# Designing a nanobody against a phosphomannomutase

Our target is a phosphomannomutase from Synergistales, and the sequence we use may be just one domain of the enzyme.

Target sequence: MLSDIPVYYSTAETRVPCSEETKFEVIEKIKESALKDFDAITVDGVRILYPRGWGLVRASNTQPVLVARAEGKTQKDLEEYAADLKYRMMKAGVEDFDWEY

Our binder is a nanobody of 113 residues, numbered sequentially along the chain rather than by an antibody scheme.

Starting sequence: EVQLVESGGGVVQPGGSLRLSCVASRIIVGRYFMAWYRQTPGNQRDWLATITIAGSTAYADSVKGRFTVSRDNAKNTVYLQMNSLRPEDTALYYCRDQIKGYWGQGTLVTVSS

Predicted starting complex, target first:
Amino acid sequence: MLSDIPVYYSTAETRVPCSEETKFEVIEKIKESALKDFDAITVDGVRILYPRGWGLVRASNTQPVLVARAEGKTQKDLEEYAADLKYRMMKAGVEDFDWEY
Amino acid sequence: EVQLVESGGGVVQPGGSLRLSCVASRIIVGRYFMAWYRQTPGNQRDWLATITIAGSTAYADSVKGRFTVSRDNAKNTVYLQMNSLRPEDTALYYCRDQIKGYWGQGTLVTVSS
Repeated sequence: MLSDIPVYYSTAETRVPCSEETKFEVIEKIKESALKDFDAITVDGVRILYPRGWGLVRASNTQPVLVARAEGKTQKDLEEYAADLKYRMMKAGVEDFDWEY
Repeated sequence: EVQLVESGGGVVQPGGSLRLSCVASRIIVGRYFMAWYRQTPGNQRDWLATITIAGSTAYADSVKGRFTVSRDNAKNTVYLQMNSLRPEDTALYYCRDQIKGYWGQGTLVTVSS
């Protein structure tokens, strides 16, 4: 049926502190990590293409933050993908944070 | 409701080792991102390590090379192996489910000479 998935679940756009000195290096580490496990679009930051959603993180051009968001077809998909993106961010050196919704 | 129960804390000399355990109920640890944190009085809980659903691991710089997170799915248990312990590792150690955000009660580790 053509209309069986009308709404996706998402986080809000979440701003996470990351110094001007390291934010692009952090993005590169996340790109490398993501590409080992998933396809990703890397034109502006990293958009990780999950089976039933995506996660996006990019460096802000104007502030010492990363900007991140995740989306999933179900609430459970969203929760898993948000956890995966956060894991990769923290592995790359980002401090712990809570997602906004 | 989910319960996470940490154990294995105690008093140990600098340079010593401890293994912490986190036994979970109402979730299957192999199907969750599980993490360890620690807290000293008056401070926020600091992240130490995460193990993913796939078994990949990551560590905070302060513990990298000394601590190892692992799990035993048959026992529904996550472990934190702590080696080369230092006095600054003295803290209350917590297990956490990184998907739903449940916390355990904590287990105390004291490193003193």

The site on the target is mostly helical. It takes in Asp37, a stretch carrying Glu79, Glu80, Ala83, Asp84, Lys86, Tyr87, Met90 and Lys91, and the loop residues Asp96 and Asp98. Every structure and binding outcome here comes from computer prediction, and nothing has been measured in an assay.

At the start, the binder's Phe33 in CDR1 and much of CDR2 gather around the target's Tyr87, while CDR3 reaches Glu79. We compare each variant with the parent sequence, meaning the best design up to that point.

## I99R

We begin in CDR3, where I99R is expected to weaken binding sharply. The binder's Ile99 rests against the target's Glu79, and with arginine there the model finds no convincing complex. A positive charge beside a glutamate looks attractive on paper, but this long side chain may simply not fit.

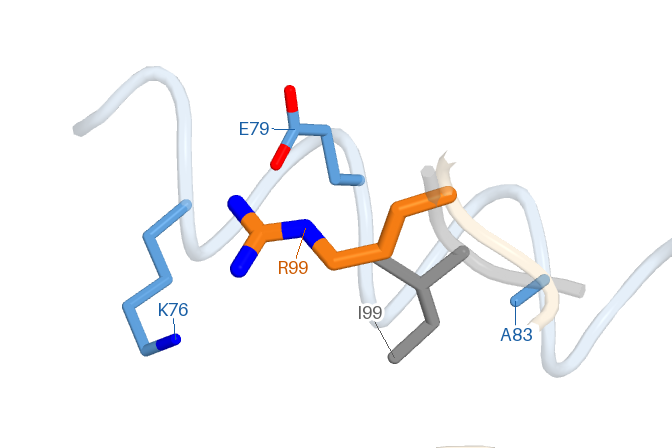
I99R overlaid on the parent's pose near target Lys76, Glu79 and Ala83, with the old side chain gray, the new one orange and target residues blue. Throughout, dashed lines are the polar contacts of just the one model drawn; a bond that most other predictions lack is treated as absent in the text.

## S56V

For the S56V variant, the predicted strength of binding shrinks drastically. Ser56, in the binder's CDR2, only grazes the target's Tyr87, yet valine leaves the nanobody without a reliable placement. Perhaps this peripheral position needs a polar side chain.

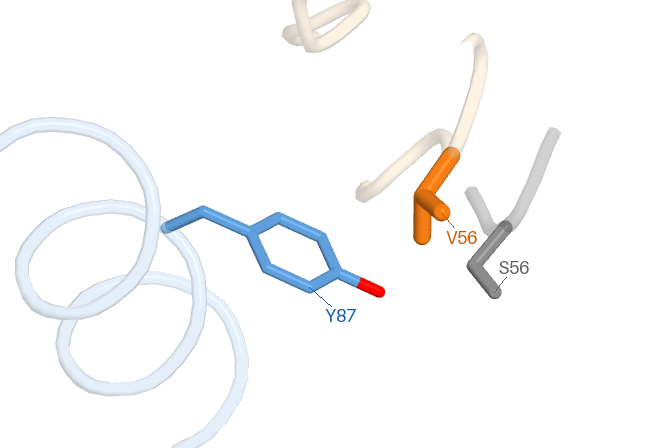
S56V beside target Tyr87.

## A58D

A58D in CDR2, compared with the parent sequence, produces much looser binding in the model. The binder's Ala58 nestles against the target's Tyr87 and Lys91, and with aspartate no dependable arrangement emerges. Pairing with the lysine might seem possible, but this spot probably has little room beyond a methyl group.

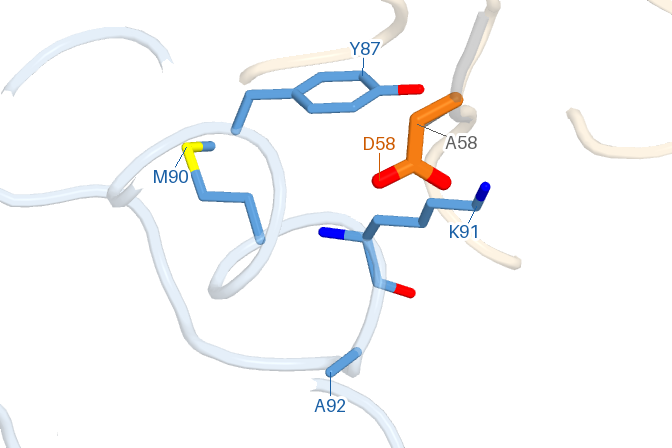
A58D overlaid on the parent's pose among target Tyr87, Met90, Lys91 and Ala92.

## F33Y and S56D

Together, F33Y and S56D are expected to improve binding. The binder's Tyr33 keeps the phenylalanine's contacts with the target's Ala83, Asp84 and Tyr87, and its hydroxyl adds a hydrogen bond to Asp84. In CDR2, Asp56 lands near the target's Asp37, where like charges should repel. The hydrogen bond is a tempting explanation, but the substitutions arrive together, so we cannot divide the credit. Both enter the parent sequence.

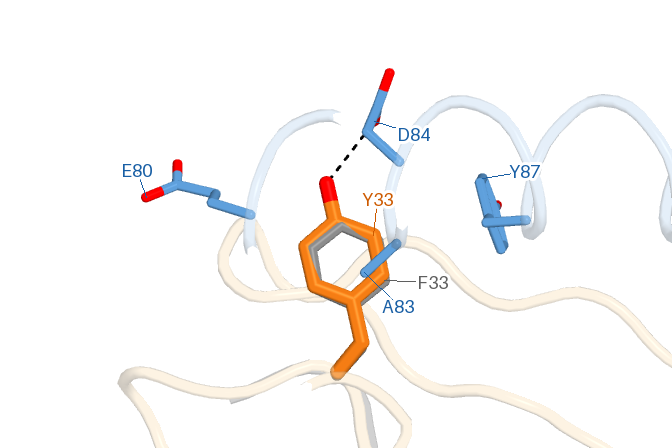
F33Y with target Glu80, Ala83, Asp84 and Tyr87.

## Y33F and T52A

For the variant with Y33F and T52A, the computed strength of binding shrinks. Back as phenylalanine, binder position 33 keeps its packing but loses the hydrogen bond to the target's Asp84. Ala52 in CDR2 still touches the target's Tyr87, as threonine does. Meanwhile, the binder's Asp56 leaves Asp37 and hydrogen bonds to Tyr87, which apparently does not compensate. Either the missing tyrosine hydroxyl or the trimmed threonine could be responsible.

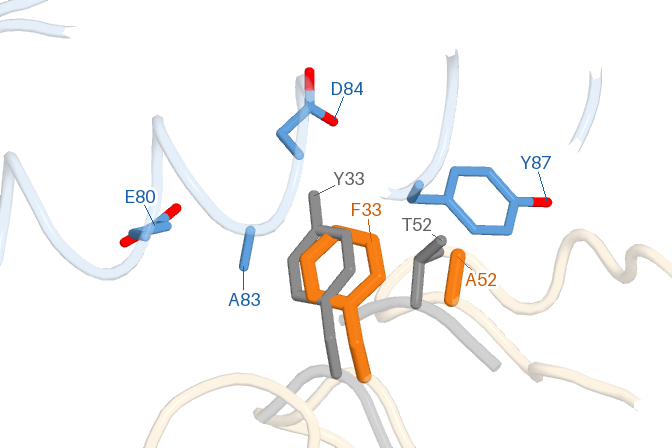
Y33F and T52A with target Glu80, Ala83, Asp84 and Tyr87.

## Y33R and T50Y

Y33R with T50Y gives far looser predicted binding than the parent sequence. The binder's Tyr33 and Thr50 both lean on the target's Tyr87, and after the change the model cannot settle on a complex. We remove an aromatic ring from CDR1 and add one in CDR2, and either move could upset the fit around that tyrosine.

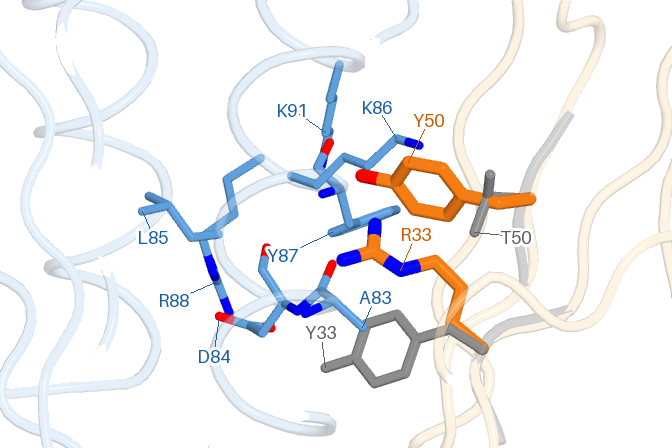
Y33R and T50Y overlaid on the parent's pose along target residues Ala83 to Arg88 and Lys91.

## A58V and R96E

A58V and R96E together are expected to weaken binding severely. In the parent sequence, the binder's Arg96 in CDR3 lies near the target's Lys86 and forms a salt bridge with the target's Asp98. The variant has no trustworthy placement. Glutamate could relieve the repulsion from Lys86 but would face Asp98, while valine may crowd Tyr87 and Lys91 where alanine fits. We cannot separate the two effects.

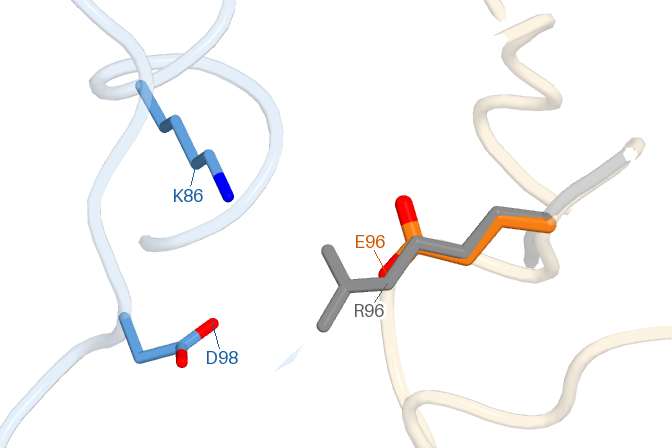
R96E overlaid on the parent's pose near target Lys86 and Asp98.

## T52R and I53L

For the CDR2 variant with T52R and I53L, the predicted strength of binding falls steeply. The binder's Arg52 keeps the contact with the target's Tyr87 and gains salt bridges to Asp37 and Asp84, though it also approaches the positive Arg88. The binder's Leu53 loses the steady contact that isoleucine makes with the target's Glu80. So new salt bridges do not guarantee a better design, and here the repulsion or the lost packing may outweigh them.

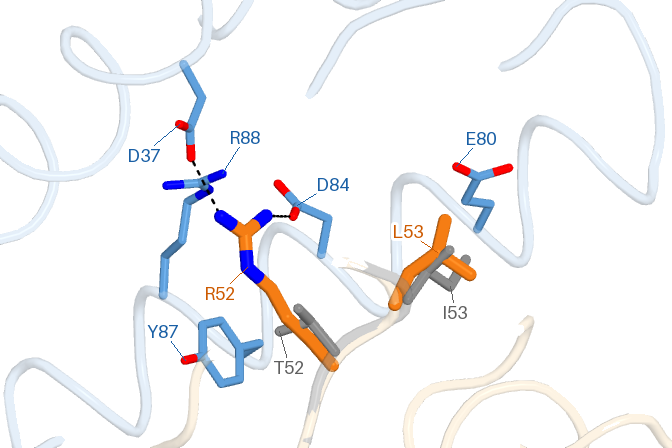
T52R and I53L with target Asp37, Glu80, Asp84, Tyr87 and Arg88.

## R96W

R96W, set against the parent sequence, produces much looser modelled binding, and no credible complex appears. Tryptophan removes the binder's positive charge from beside the target's Lys86, but it cannot form the salt bridge to the target's Asp98. Since the glutamate variant also fares badly, arginine's charge or flexible shape may matter here.

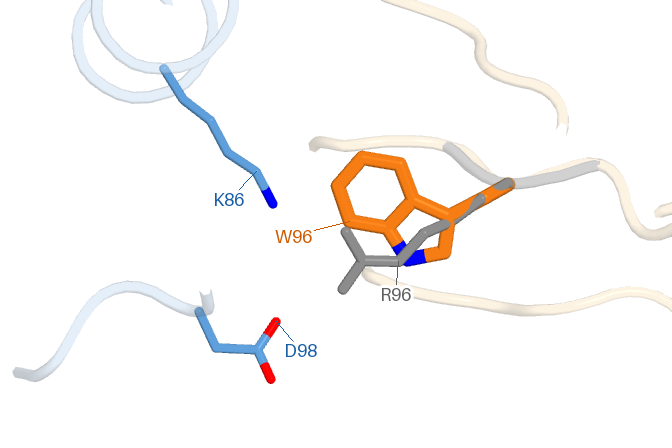
R96W overlaid on the parent's pose near target Lys86 and Asp98.

## T50M and I99K

The pair T50M and I99K is expected to weaken binding greatly. The binder's Thr50 sits against the target's Tyr87 and its Ile99 against Glu79, and with both lengthened the model cannot place the nanobody reliably. Lysine echoes the earlier arginine at position 99, although methionine could also be crowding Tyr87.

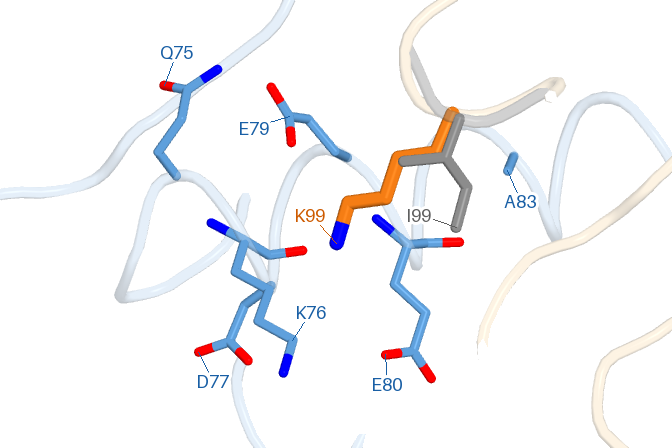
I99K overlaid on the parent's pose near target Lys76, Glu79, Glu80 and Ala83.

## R31G and Q98M

For the variant with R31G and Q98M, the predicted strength of binding grows. Binder position 31, in CDR1, has no lasting contact with the target as either arginine or glycine. In CDR3, Gln98 only brushes the target's Ala83 and Lys86, whereas Met98 packs against Lys86, plausibly along the lysine's hydrocarbon stem. The binder's Arg96 also gains a salt bridge to the target's Asp96. Glycine might help through loop shape, so neither substitution gets sole credit. We carry both forward.

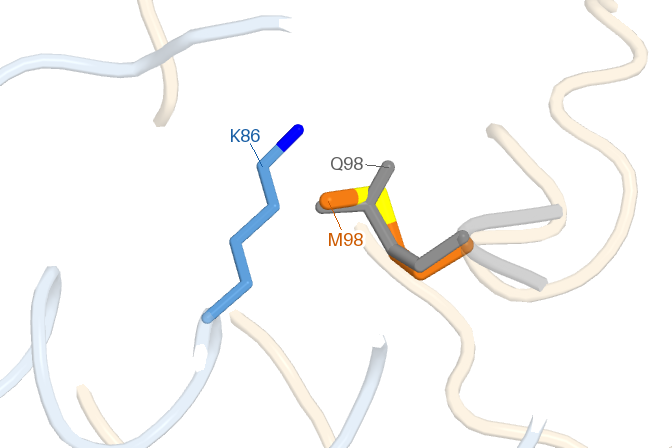
Q98M beside target Lys86.

## K100R

K100R in CDR3 produces looser computed binding than the parent sequence. Lysine and arginine at this binder position both lie against the target's Glu79 and form a salt bridge with it. The contacts do not explain the difference, and we keep the lysine.

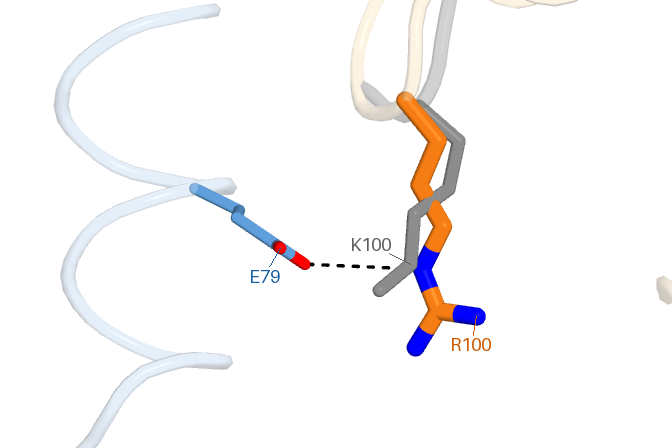
K100R beside target Glu79.

## I99N

I99N is expected to improve binding. The binder's Asn99 rests against the target's Glu79, just as isoleucine does. Elsewhere, the binder's Arg96 loses its salt bridge to the target's Asp96, and its Lys100 stops packing against Glu79 while keeping that salt bridge. These contacts do not account for the gain. One possibility is that a compact, neutral, polar side chain suits this acidic surface better than a greasy or long basic one. Asn99 joins the parent sequence.

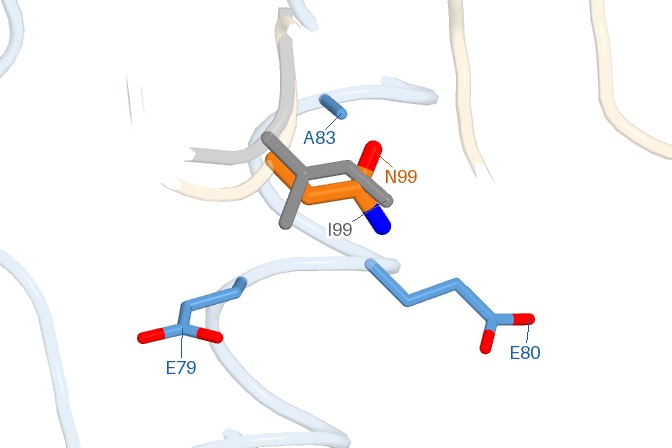
I99N with target Glu79, Glu80 and Ala83.

## D56F

For the D56F variant, the modelled strength of binding drops sharply. Phenylalanine removes the like-charge pairing between the binder's Asp56 and the target's Asp37, yet no well-defined complex results. Taken with the valine variant, this suggests that position 56 tolerates hydrophobic side chains poorly.

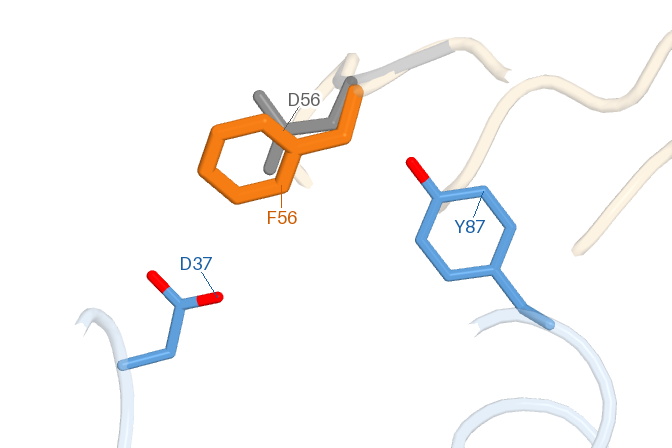
D56F overlaid on the parent's pose near target Asp37 and Tyr87.

## D56E and T57N

D56E with T57N, compared with the parent sequence, produces roughly equivalent predicted binding. The binder's Glu56 remains near the target's Asp37, and its Asn57 keeps threonine's backbone hydrogen bond to Tyr87. That makes sense, since the charge is conserved and a backbone bond need not depend on the side chain. The parent sequence stays as it is.

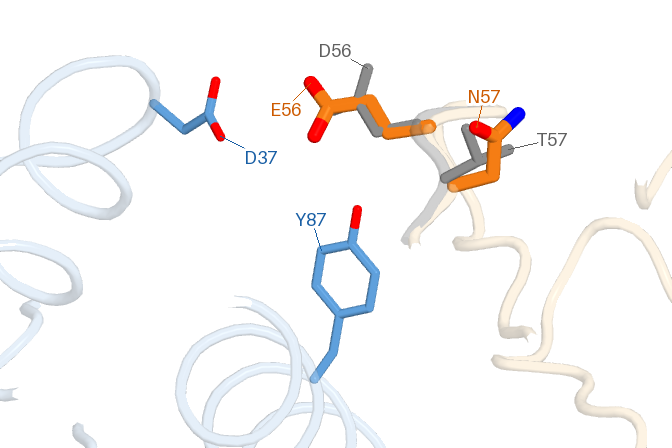
D56E and T57N with target Asp37 and Tyr87.

## I53A

I53A is expected to weaken binding considerably. The binder's Ile53 lies against the target's Glu80, and cutting it back to alanine leaves the model unsure where the nanobody belongs. Recall that leucine, in an earlier pair, loses this contact. Isoleucine's particular branched shape may be what counts.

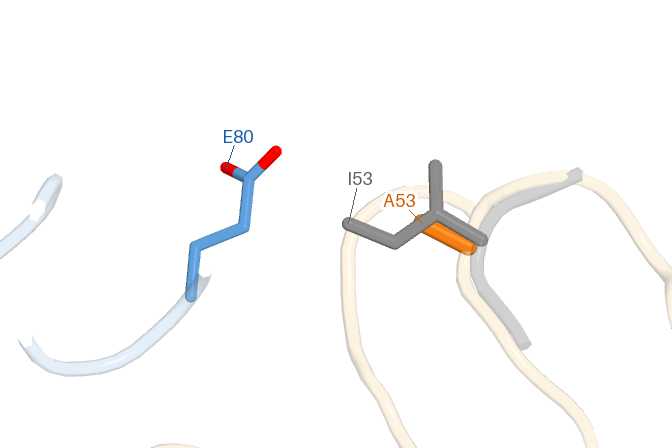
I53A overlaid on the parent's pose near target Glu80.

## T52N and I53L

For the variant with T52N and I53L, the computed strength of binding shrinks dramatically. The binder's Thr52 and Ile53 contact the target's Tyr87 and Glu80 respectively, and their replacements yield no reliable complex. Both variants containing Leu53 fare badly, but both also change position 52, so we cannot blame leucine alone.

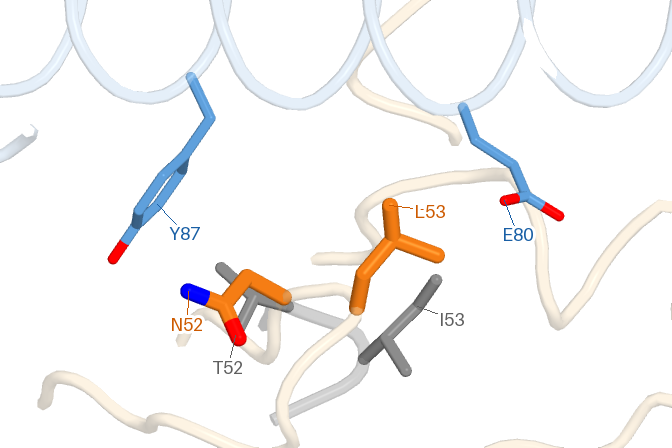
T52N and I53L with target Glu80 and Tyr87.

## T52S and N99R

T52S with N99R produces far looser predicted binding than the parent sequence, again without a convincing placement. Serine removes a methyl group from the binder residue beside the target's Tyr87, and arginine replaces the compact asparagine beside Glu79. Arginine at position 99 is damaging on its own in the starting design, so it may be enough to explain this result.

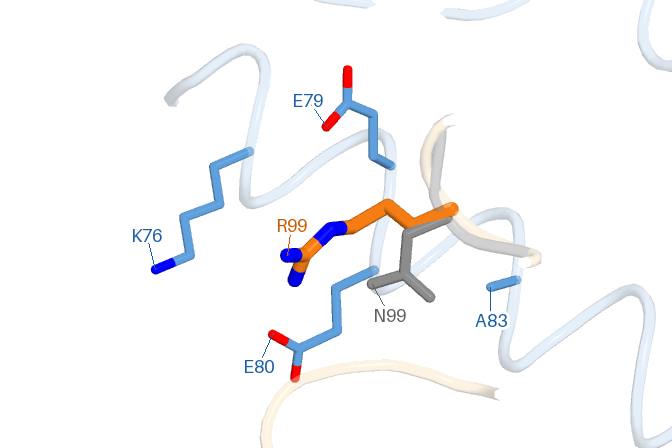
N99R overlaid on the parent's pose near target Lys76, Glu79, Glu80 and Ala83.

## The resulting design

Our best design carries R31G, F33Y, S56D, Q98M and I99N. It is predicted to bind far better than the starting nanobody, and the model is confident about its interface.

Final sequence: EVQLVESGGGVVQPGGSLRLSCVASRIIVGGYYMAWYRQTPGNQRDWLATITIAGDTAYADSVKGRFTVSRDNAKNTVYLQMNSLRPEDTALYYCRDMNKGYWGQGTLVTVSS

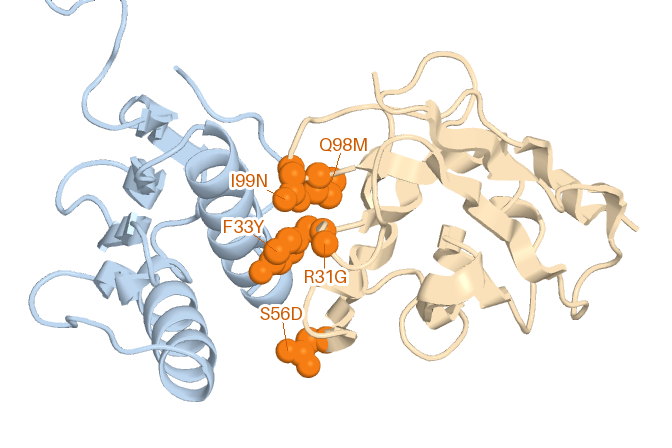
The whole final complex, with the target pale blue, the binder pale orange and the side chains that differ from the start as orange spheres.

## What this target wants from a binder

The predictions favor a close fit around the target's Tyr87, made by the binder's Tyr33, Thr50, Thr52 and Ala58 and the backbone of residue 57. Position 33 seems to want an aromatic ring, ideally with a hydroxyl for the target's Asp84, and its CDR2 neighbors are best kept small. Ile53 supplies a branched side chain against the target's Glu80. Position 56 appears to prefer a polar residue, and even an acidic one is accepted.

In CDR3, the predictions favor keeping the binder's Arg96, with Met98 against the target's Lys86, a compact neutral Asn99 beside Glu79, and Lys100 for the salt bridge. The Met98 preference rests on a variant that also carries Gly31. In the framework, the binder's Tyr37 hydrogen bonds to the target's Asp96 and its Trp47 packs against Met90, though no variant tests either.

Finally, the predictions argue against long basic side chains at binder position 99, hydrophobic ones at 56, enlarging Ala58 and trimming Ile53. Pairing charges by eye is a poor guide on this surface, where fit appears to count for more.